A tryptophan on a β-strand is the landmark of this site on a cyanovirin-N homolog from the leotiomyceta fungi. Around it lie polar strands, glycine-containing loops and short acidic helices. Here an 89-residue helical minibinder is edited against that surface, with each round compared to the parent, the best design so far. Every structure and outcome is a computer prediction, untested by experiment.

The target: MSFHVTAEDARIEVRDNRTILFARLRREDGEWNDASYELDQIIGNNDGHFQWGGQNFTETAEDIRFHPKEGAAEQPILRARLRDCNGEFHDRDVNLTEIVENVNGEFQAKF

The starting binder: SEEEQKKAAKEIVEVRKKYGASKKLPRFISLVNAHNNVDELAILFKKLSEEEREKADKIYEEISKIQEKYGIKGYERLKVFKKIKKLAQ

Structure prediction before any mutation:
């Protein structure tokens, strides 16, 4: 289940080289749960590109920001400048609906 | 494509789960993927335990195969990893 239609107040915090996603997620019983997910557990940096299924992208990223309702489709977009193997930074994005989902009020990686 | 990315991601996660990790090993792997200073990376590799070094070998081989299978850039990192090992001894 895509989290952006069953989530409220989605936001990130970047601390200690970790990017943590927070949101209120709707449970199957209709109640809400305050949930979080450390995105560095399943997102990495592969030569200046977000690596789906990788880890620890934050340590080699700059200007990490989150747009919970970006564009006409109101998608939760994570943006960052990612360092490549030559030390150059590239502006990249990833749609978090492709990365995590809501399972009964808790975040789970989709892979 | 995004479909290939998702398929690759599922296989990459299974490789990481299969070999488990201390904090040092996942950080080393991520730095190799985004850092081109092989001398610094060789120092970090030396700080890994023997078990972690053996796991790194297997992880890099398997991830490289997955990336090649799905046409994802970055499978050349196995060559960089092998150079790091040689510099570390």
């Amino acid at each position: 289940m895509s989290f952006h239609v069953t989530a409220e107040d989605a936001r990130i915090e970047v601390r200690d080289n970790r990017t943590i996603l927070f949101a209120r997620l709707r449970r199957e019983d209709g109640e809400w749960n305050d949930a979080s997910y450390e995105l560095d557990q399943i997102i990495g940096n592969n030569d200046g590109h977000f690596q789906w299924g990788g880890q620890n992208f934050t340590e080699t990223a700059e200007d990490i920001r989150f747009h919970p309702k970006e564009g006409a489709a109101e998608q939760p977009i994570l943006r960052a400048r990612l360092r490549d193997c030559n030390g150059e930074f590239h502006d990249r994005d990833v749609n978090l609906t492709e990365i995590v989902e809501n399972v009964n009020g808790e975040f789970q990686a989709k892979f | 494509s995004e479909e290939e990315q998702k398929k690759a991601a599922k296989e990459i996660v299974e490789v990481r789960k299969k070999y488990g990790a201390s904090k040092k090993l996942p950080r080393f792997i991520s730095l190799v993927n985004a850092h081109n200073n092989v001398d610094e990376l060789a120092i970090l590799f030396k700080k890994l335990s023997e078990e972690e070094r053996e796991k790194a070998d297997k992880i890099y081989e398997e991830i490289s195969k997955i990336q090649e299978k799905y046409g994802i850039k970055g499978y050349e990192r196995l060559k960089v990893f092998k150079k790091i090992k040689k510099l570390a001894q």

All substitutions are in the binder.

## Round 1: E2S

Binder Glu2, in helix 1, rests on target Trp52, close to the like charge of target Glu98. Which way does E2S move binding? Predicted binding deteriorates sharply, with no reliable pose. Removing a repulsion is evidently not enough, perhaps because packing is lost too.

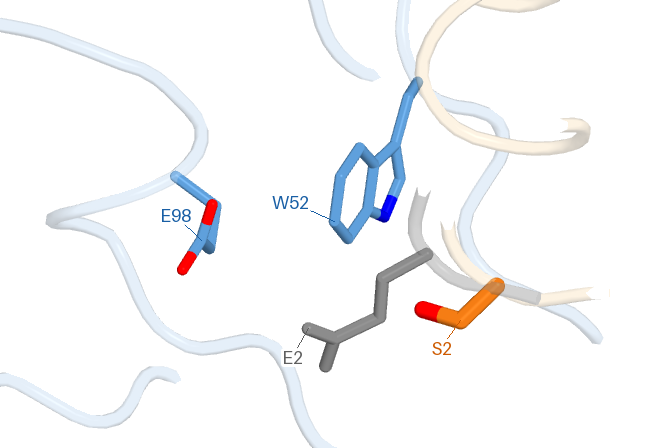
E2S overlaid on the parent's pose near target Trp52 and Glu98, with the old side chain gray, the new one orange and target residues blue. Here and below, any dashes link polar atoms that lie close in one sampled model; some don't hold up in repeat predictions, and the text doesn't count them.

## Round 2: R16V+R77K

Binder Arg16, in helix 1, hydrogen-bonds to target Gln55 and the backbone of Gln41 and Gly53. Binder Arg77, in helix 5, lies against target Cys85. Is R16V+R77K bad news? Yes, very bad in the prediction, which cannot place the binder confidently. Valine cannot make arginine's side-chain bonds, though either substitution could be responsible.

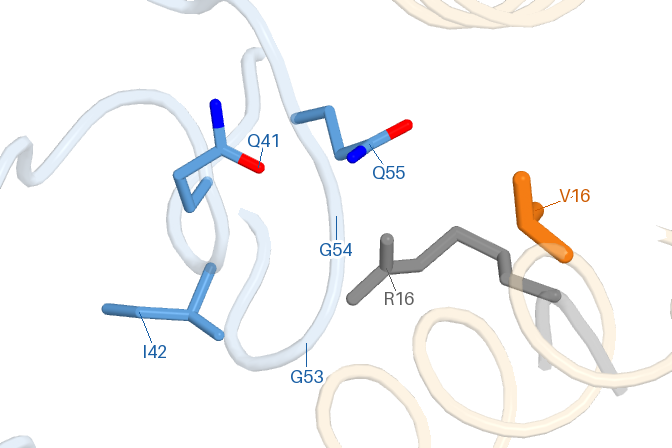
R16V overlaid on the parent's pose near target Gln41, Gly53 and Gln55.

## Round 3: E2S+Q67Y

Glu2 is still beside target Trp52 and Glu98, while binder Gln67, in helix 4, grazes target Asn46 and Gln51. Would E2S+Q67Y make binding worse or better? Far better, the model predicts, and this becomes the parent. Both new residues only brush their old neighbours. Since E2S alone fared badly, Tyr67 appears to make the difference, but the contacts don't show how.

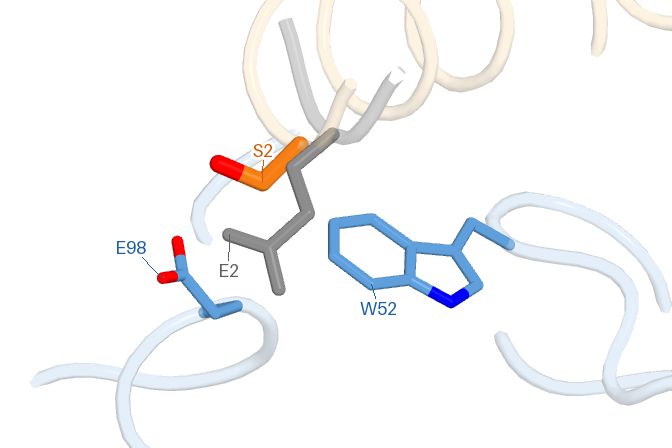
E2S beside target Trp52 and Glu98.

## Round 4: A9L+Y75H

Binder Ala9, in helix 1, nestles against target Trp52 and Phe111; binder Tyr75, in helix 5, skims target Asn46. How does A9L+Y75H affect the favourability of binding? The computed favourability drops steeply, leaving no dependable pose. Leucine may be too large beside the two rings, although Y75H could contribute.

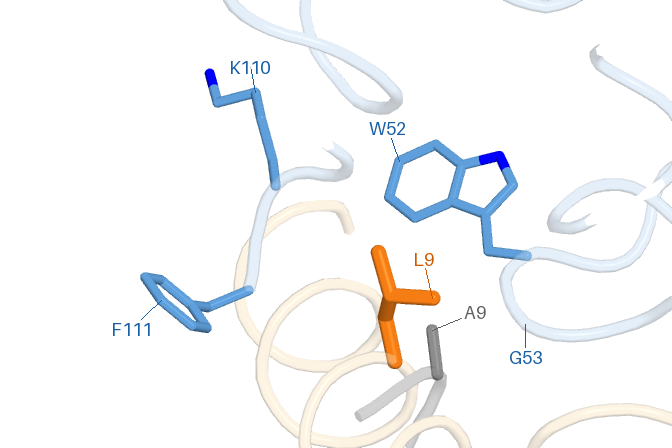
A9L near target Trp52 and Phe111.

## Round 5: N33Q+H35Q

Binder Asn33, in helix 2, shares a backbone hydrogen bond with target Asp47, and the binder's loop residue His35 leans on target Arg83. Does N33Q+H35Q undermine the parent? Yes, severely: the predicted pose becomes uncertain. Glutamine could keep the backbone bond, so side-chain fit at either position is a likelier cause.

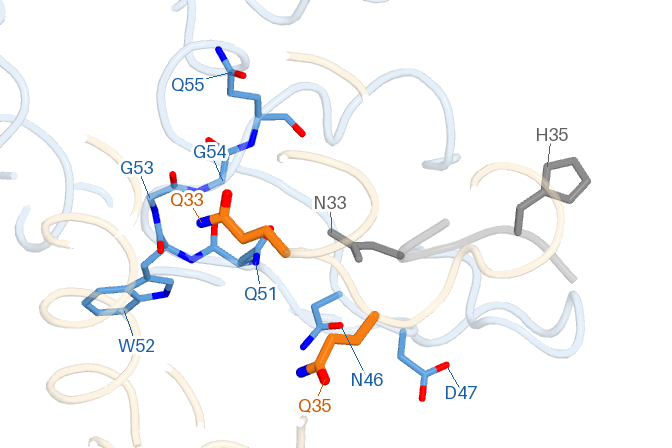
N33Q+H35Q overlaid on the parent's pose near target Asn46, Asp47 and Gln51.

## Round 6: A9N+Y67D

A9N+Y67D replaces the alanine against target Trp52 and Phe111 and the tyrosine near target Asn46 and Gln51. Before anyone orders it, does it hurt? Yes, predicted binding suffers badly, with no convincing pose. A polar amide may suit the aromatic patch poorly, and the apparently helpful tyrosine is gone too.

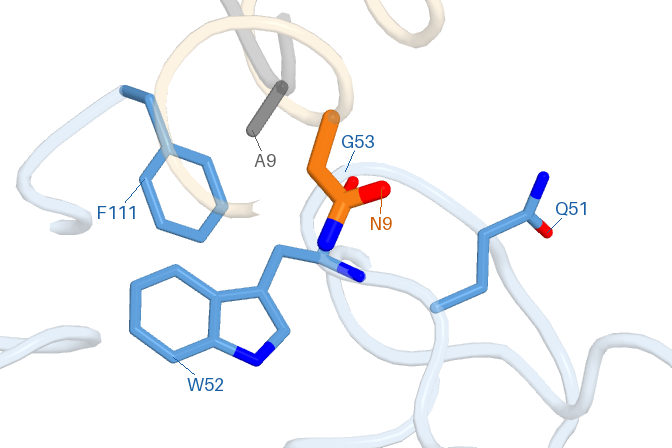
A9N overlaid on the parent's pose near target Trp52 and Phe111.

## Round 7: I12Q+A34E

Binder Ile12, in helix 1, contacts target Gly53. Binder Ala34, in a loop, touches target Thr60 and bonds through its backbone to Arg83. Where does I12Q+A34E take binding? Plainly downward, by prediction. Gln12 gains hydrogen bonds to target Gln51 and the Trp52 backbone, but Glu34 loses the Arg83 bond and approaches target Glu59. Repulsion may outweigh the gains.

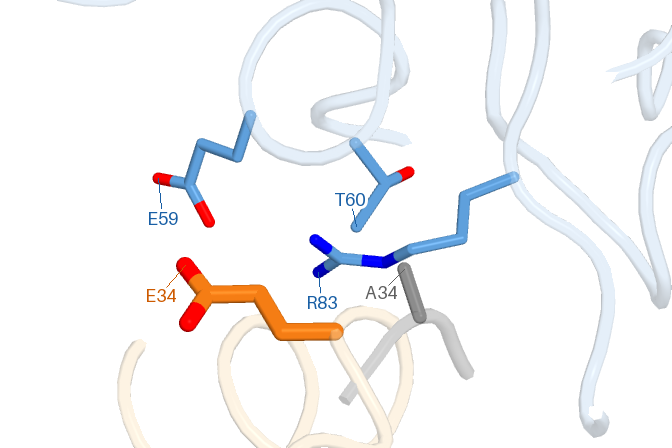
A34E near target Glu59, Thr60 and Arg83, with the old binder overlaid on the new pose.

## Round 8: P26A+R27Q

In binder helix 2, Pro26 brushes target Gln55 and Asn56, and Arg27 forms a salt bridge with target Glu59. Is P26A+R27Q unwelcome news? Yes, predicted binding is far worse, and no pose is trustworthy. Neutral glutamine cannot keep the salt bridge, a plausible cause that can't be separated from losing proline.

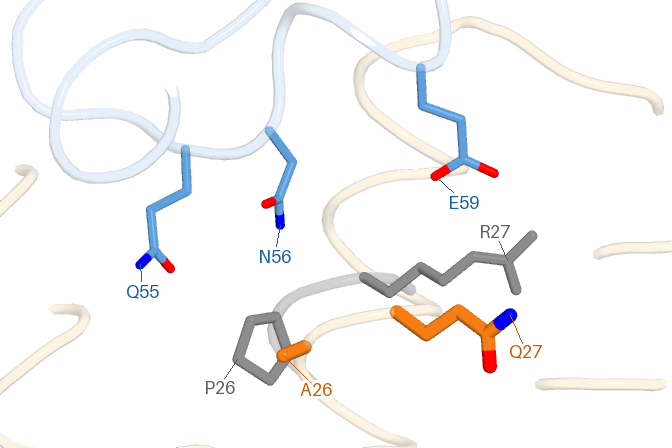
P26A+R27Q overlaid on the parent's pose near target Gln55, Asn56 and Glu59.

## Round 9: A9V+R27N

Suppose A9V+R27N replaces the alanine on target Trp52 and Phe111 and the arginine paired with target Glu59. Better or worse? Much worse in the model, which settles on no clear pose. Branched valine may crowd the rings, and asparagine again removes the positive charge.

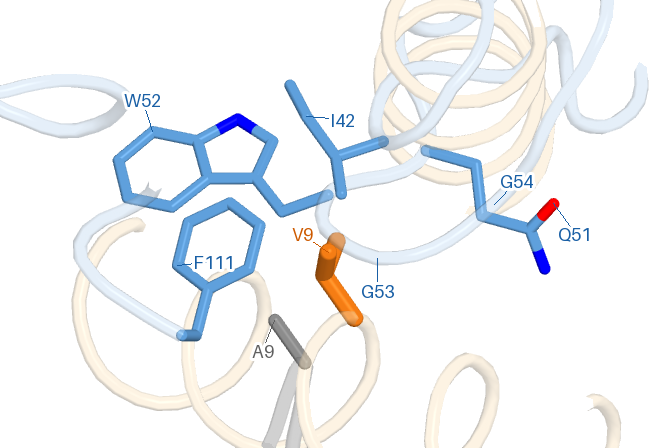
A9V overlaid on the parent's pose near target Trp52 and Phe111.

## Round 10: I12V+V13S

Binder Ile12 and Val13 both meet target Gly53, and Val13 also reaches target Phe111. What does I12V+V13S do to the energetics? Predicted binding becomes far less favourable, without a reliable pose. Both substitutions trim hydrophobic surface, probably loosening helix 1's fit.

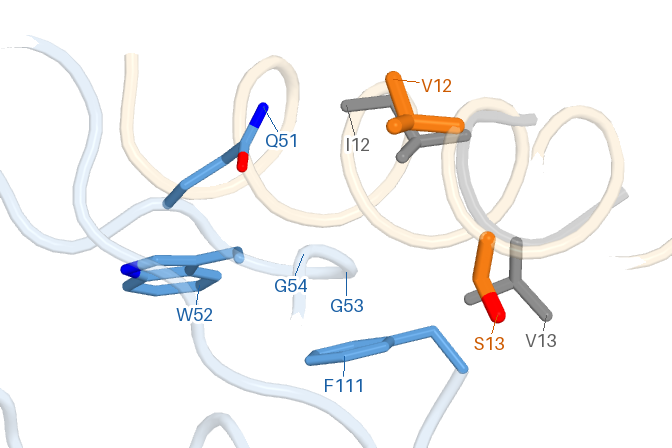
I12V+V13S overlaid on the parent's pose near target Gly53 and Phe111.

## Round 11: K10M+A34N

Binder Lys10, in helix 1, grazes target Phe111, while Ala34 sits by target Thr60 and Arg83. Does K10M+A34N erode what the parent does well? Yes, the model predicts a large loss and offers no firm pose. Position 34 may have little room, though K10M is not cleared.

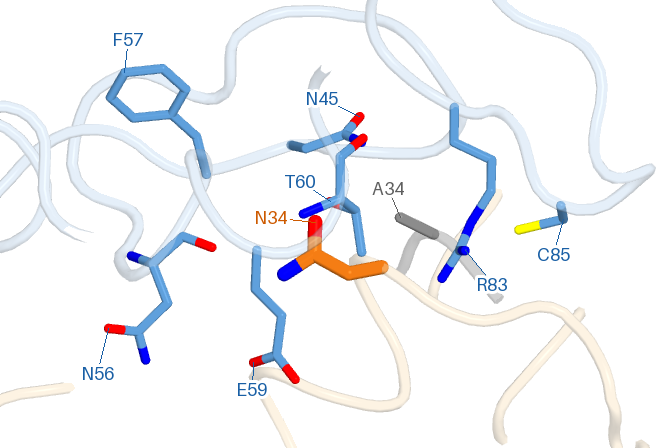
A34N overlaid on the parent's pose near target Thr60 and Arg83.

## Round 12: N36H

The binder's loop residue Asn36 touches target Cys85, and their backbones share a hydrogen bond. Would ordering N36H cost us binding? No, it is predicted to help, and it joins the parent. The backbone bond goes, but His36 lies across target Cys85, Asn86 and Gly87. The flat ring probably covers this turn better.

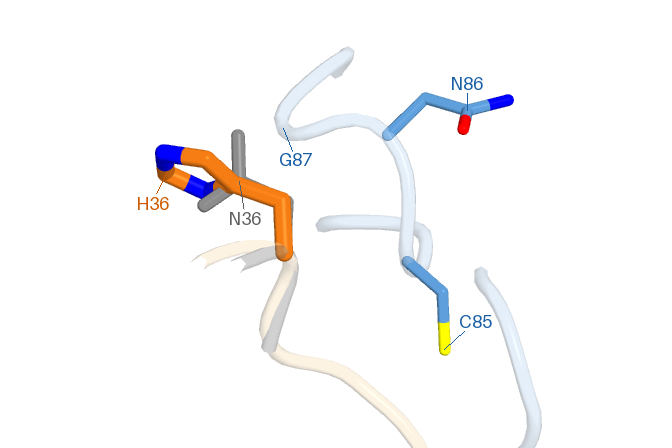
N36H beside target Cys85, Asn86 and Gly87.

## Round 13: Q5H+P26R

Binder Gln5, in helix 1, rests on target Trp52, and Pro26 lightly meets target Gln55 and Asn56. In which direction does Q5H+P26R push binding? Steeply down in the prediction, with the pose in doubt. Arginine may be too bulky here, or histidine may fit the tryptophan poorly.

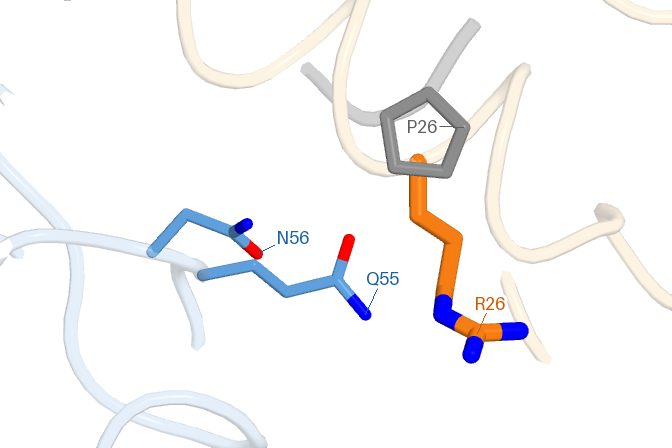
P26R near target Gln55 and Asn56.

## Round 14: R16Y

Arg16 still bonds to target Gln55 and the backbone of Gln41 and Gly53. Does R16Y spell trouble? Yes, expected binding falls a long way, and no credible pose emerges. Tyrosine's hydroxyl may be badly placed to replace arginine's bonds to the target backbone.

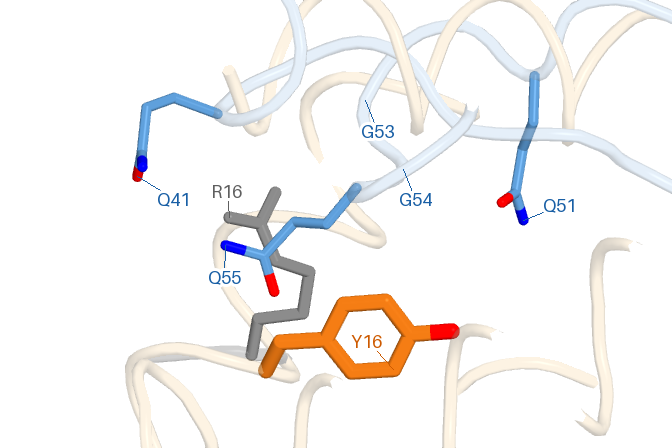
R16Y overlaid on the parent's pose near target Gln41, Gly53 and Gln55.

## Round 15: I12F+P26S

Ile12 sits on target Gly53, and Pro26 skims target Gln55 and Asn56. Would I12F+P26S leave the binder worse or better off? Better, by prediction, and both carry forward.

Phe12 packs against target Gln51, while binder Ser26 and Ser30 each hydrogen-bond to target Gln55 and Asn56. Binder Val13 leaves target Gly53, and hydrogen bonds from Arg16 to target Gln55 and Tyr67 to target Gln51 disappear. Small hydroxyl groups seem to suit this amide-rich loop, but the phenylalanine may share the credit.

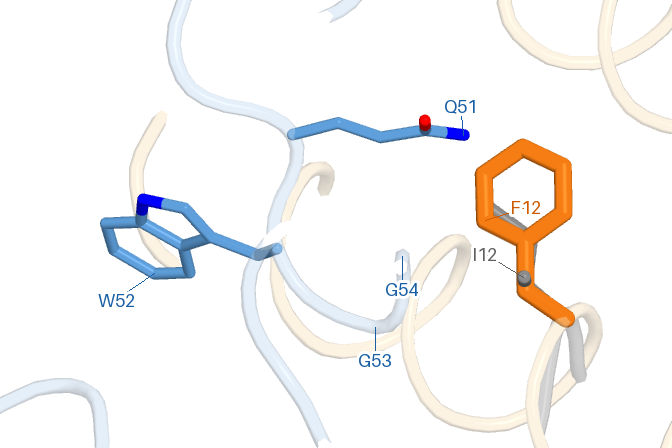
I12F near target Gln51 and Gly53.

## Round 16: K6D+R16E

Binder Lys6, in helix 1, lies on target Trp52 and pairs with Glu98, near the like charge of Lys110. Arg16 now bonds to the target Gly53 backbone and touches Gln55. How favourable is binding after K6D+R16E? Far less so in the calculation, with no secure pose. Aspartate would repel target Glu98, and glutamate cannot donate a bond to a backbone carbonyl.

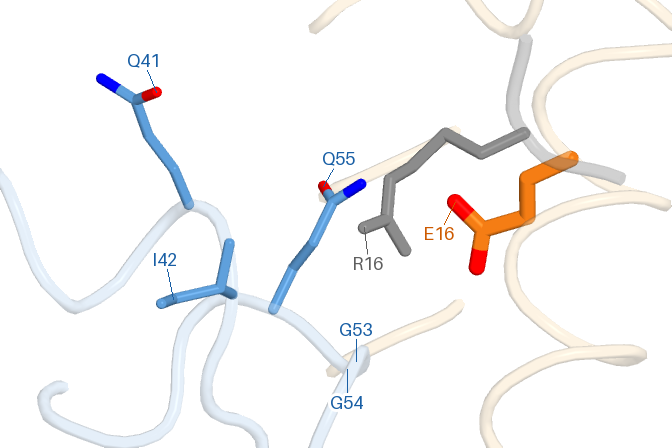
R16E near target Gly53 and Gln55.

## Round 17: A34E+R77K

Ala34 contacts target Thr60, and Arg77 now hydrogen-bonds to target Asn46. Does A34E+R77K weaken the parent's hold? Yes, greatly: the predicted complex loses its definite pose. Glutamate may again face target Glu59, and lysine may not reproduce arginine's bond.

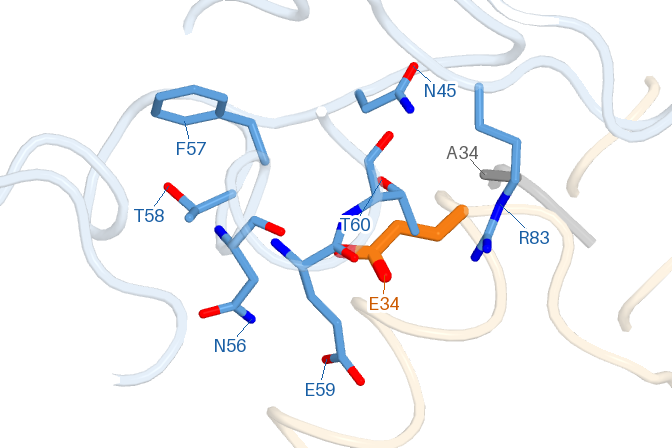
A34E overlaid on the parent's pose near target Glu59 and Thr60.

## Round 18: R16W+A21L

Arg16 holds the target Gly53 backbone and leans on Gln55; the binder's loop residue Ala21 has no steady target contact. Should we fear for binding if we order R16W+A21L? No, it improves in the prediction, and both are kept.

Trp16 preserves both contacts, and Leu21 just reaches target Gln55. Binder Ser30 now packs against Gln55, though it and Ser26 lose their hydrogen bonds there. The indole NH may stand in for arginine's donor as valine, tyrosine and glutamate could not, but leucine's share is unresolved.

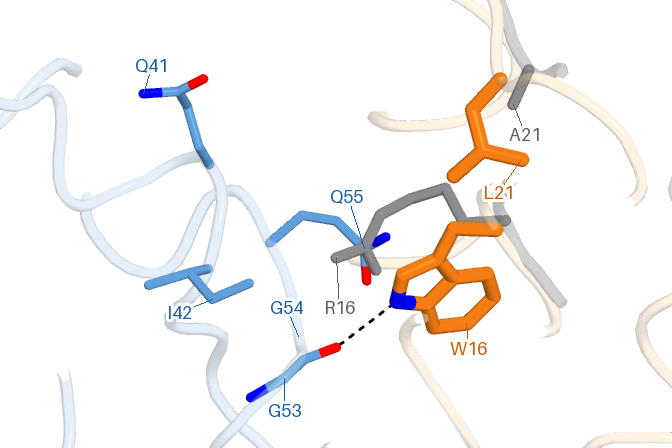
R16W+A21L near target Gly53 and Gln55.

## What the target wants

The best design carries E2S+I12F+R16W+A21L+P26S+N36H+Q67Y. It is predicted to bind far better than the start, with a confidently modelled interface.

Its sequence: SSEEQKKAAKEFVEVWKKYGLSKKLSRFISLVNAHHNVDELAILFKKLSEEEREKADKIYEEISKIYEKYGIKGYERLKVFKKIKKLAQ

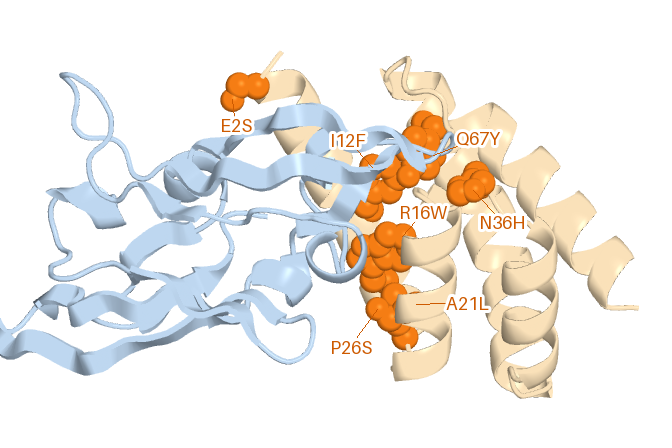
The final complex, with the target pale blue, the binder pale orange and side chains that differ from the start as orange spheres.

The predictions favor close packing of binder Gln5, Lys6, Ala9, Lys10 and Val13 over target Trp52 and Phe111, with position 9 kept small. They favor positive charges at binder 6 and 27, opposite target Glu98 and Glu59, and arginine at 77 by target Asn46.

Along target Gly53 to Asn56, the preferred residues are a large hydrogen-bond donor at binder 16, tryptophan or arginine, and serines at 26 and 30. Binder Asn33 and Ala34 supply backbone bonds to target Asp47 and Arg83, and His36 covers the Cys85 turn. The aromatics Phe12 and Tyr67 accompany predicted gains, for less certain reasons.

The modelled losses argue against enlarging binder 9 or 34, trimming 12 and 13, neutralizing 27, or putting acids near the target's glutamates. Most of those substitutions came in pairs, so each individual warning remains an inference.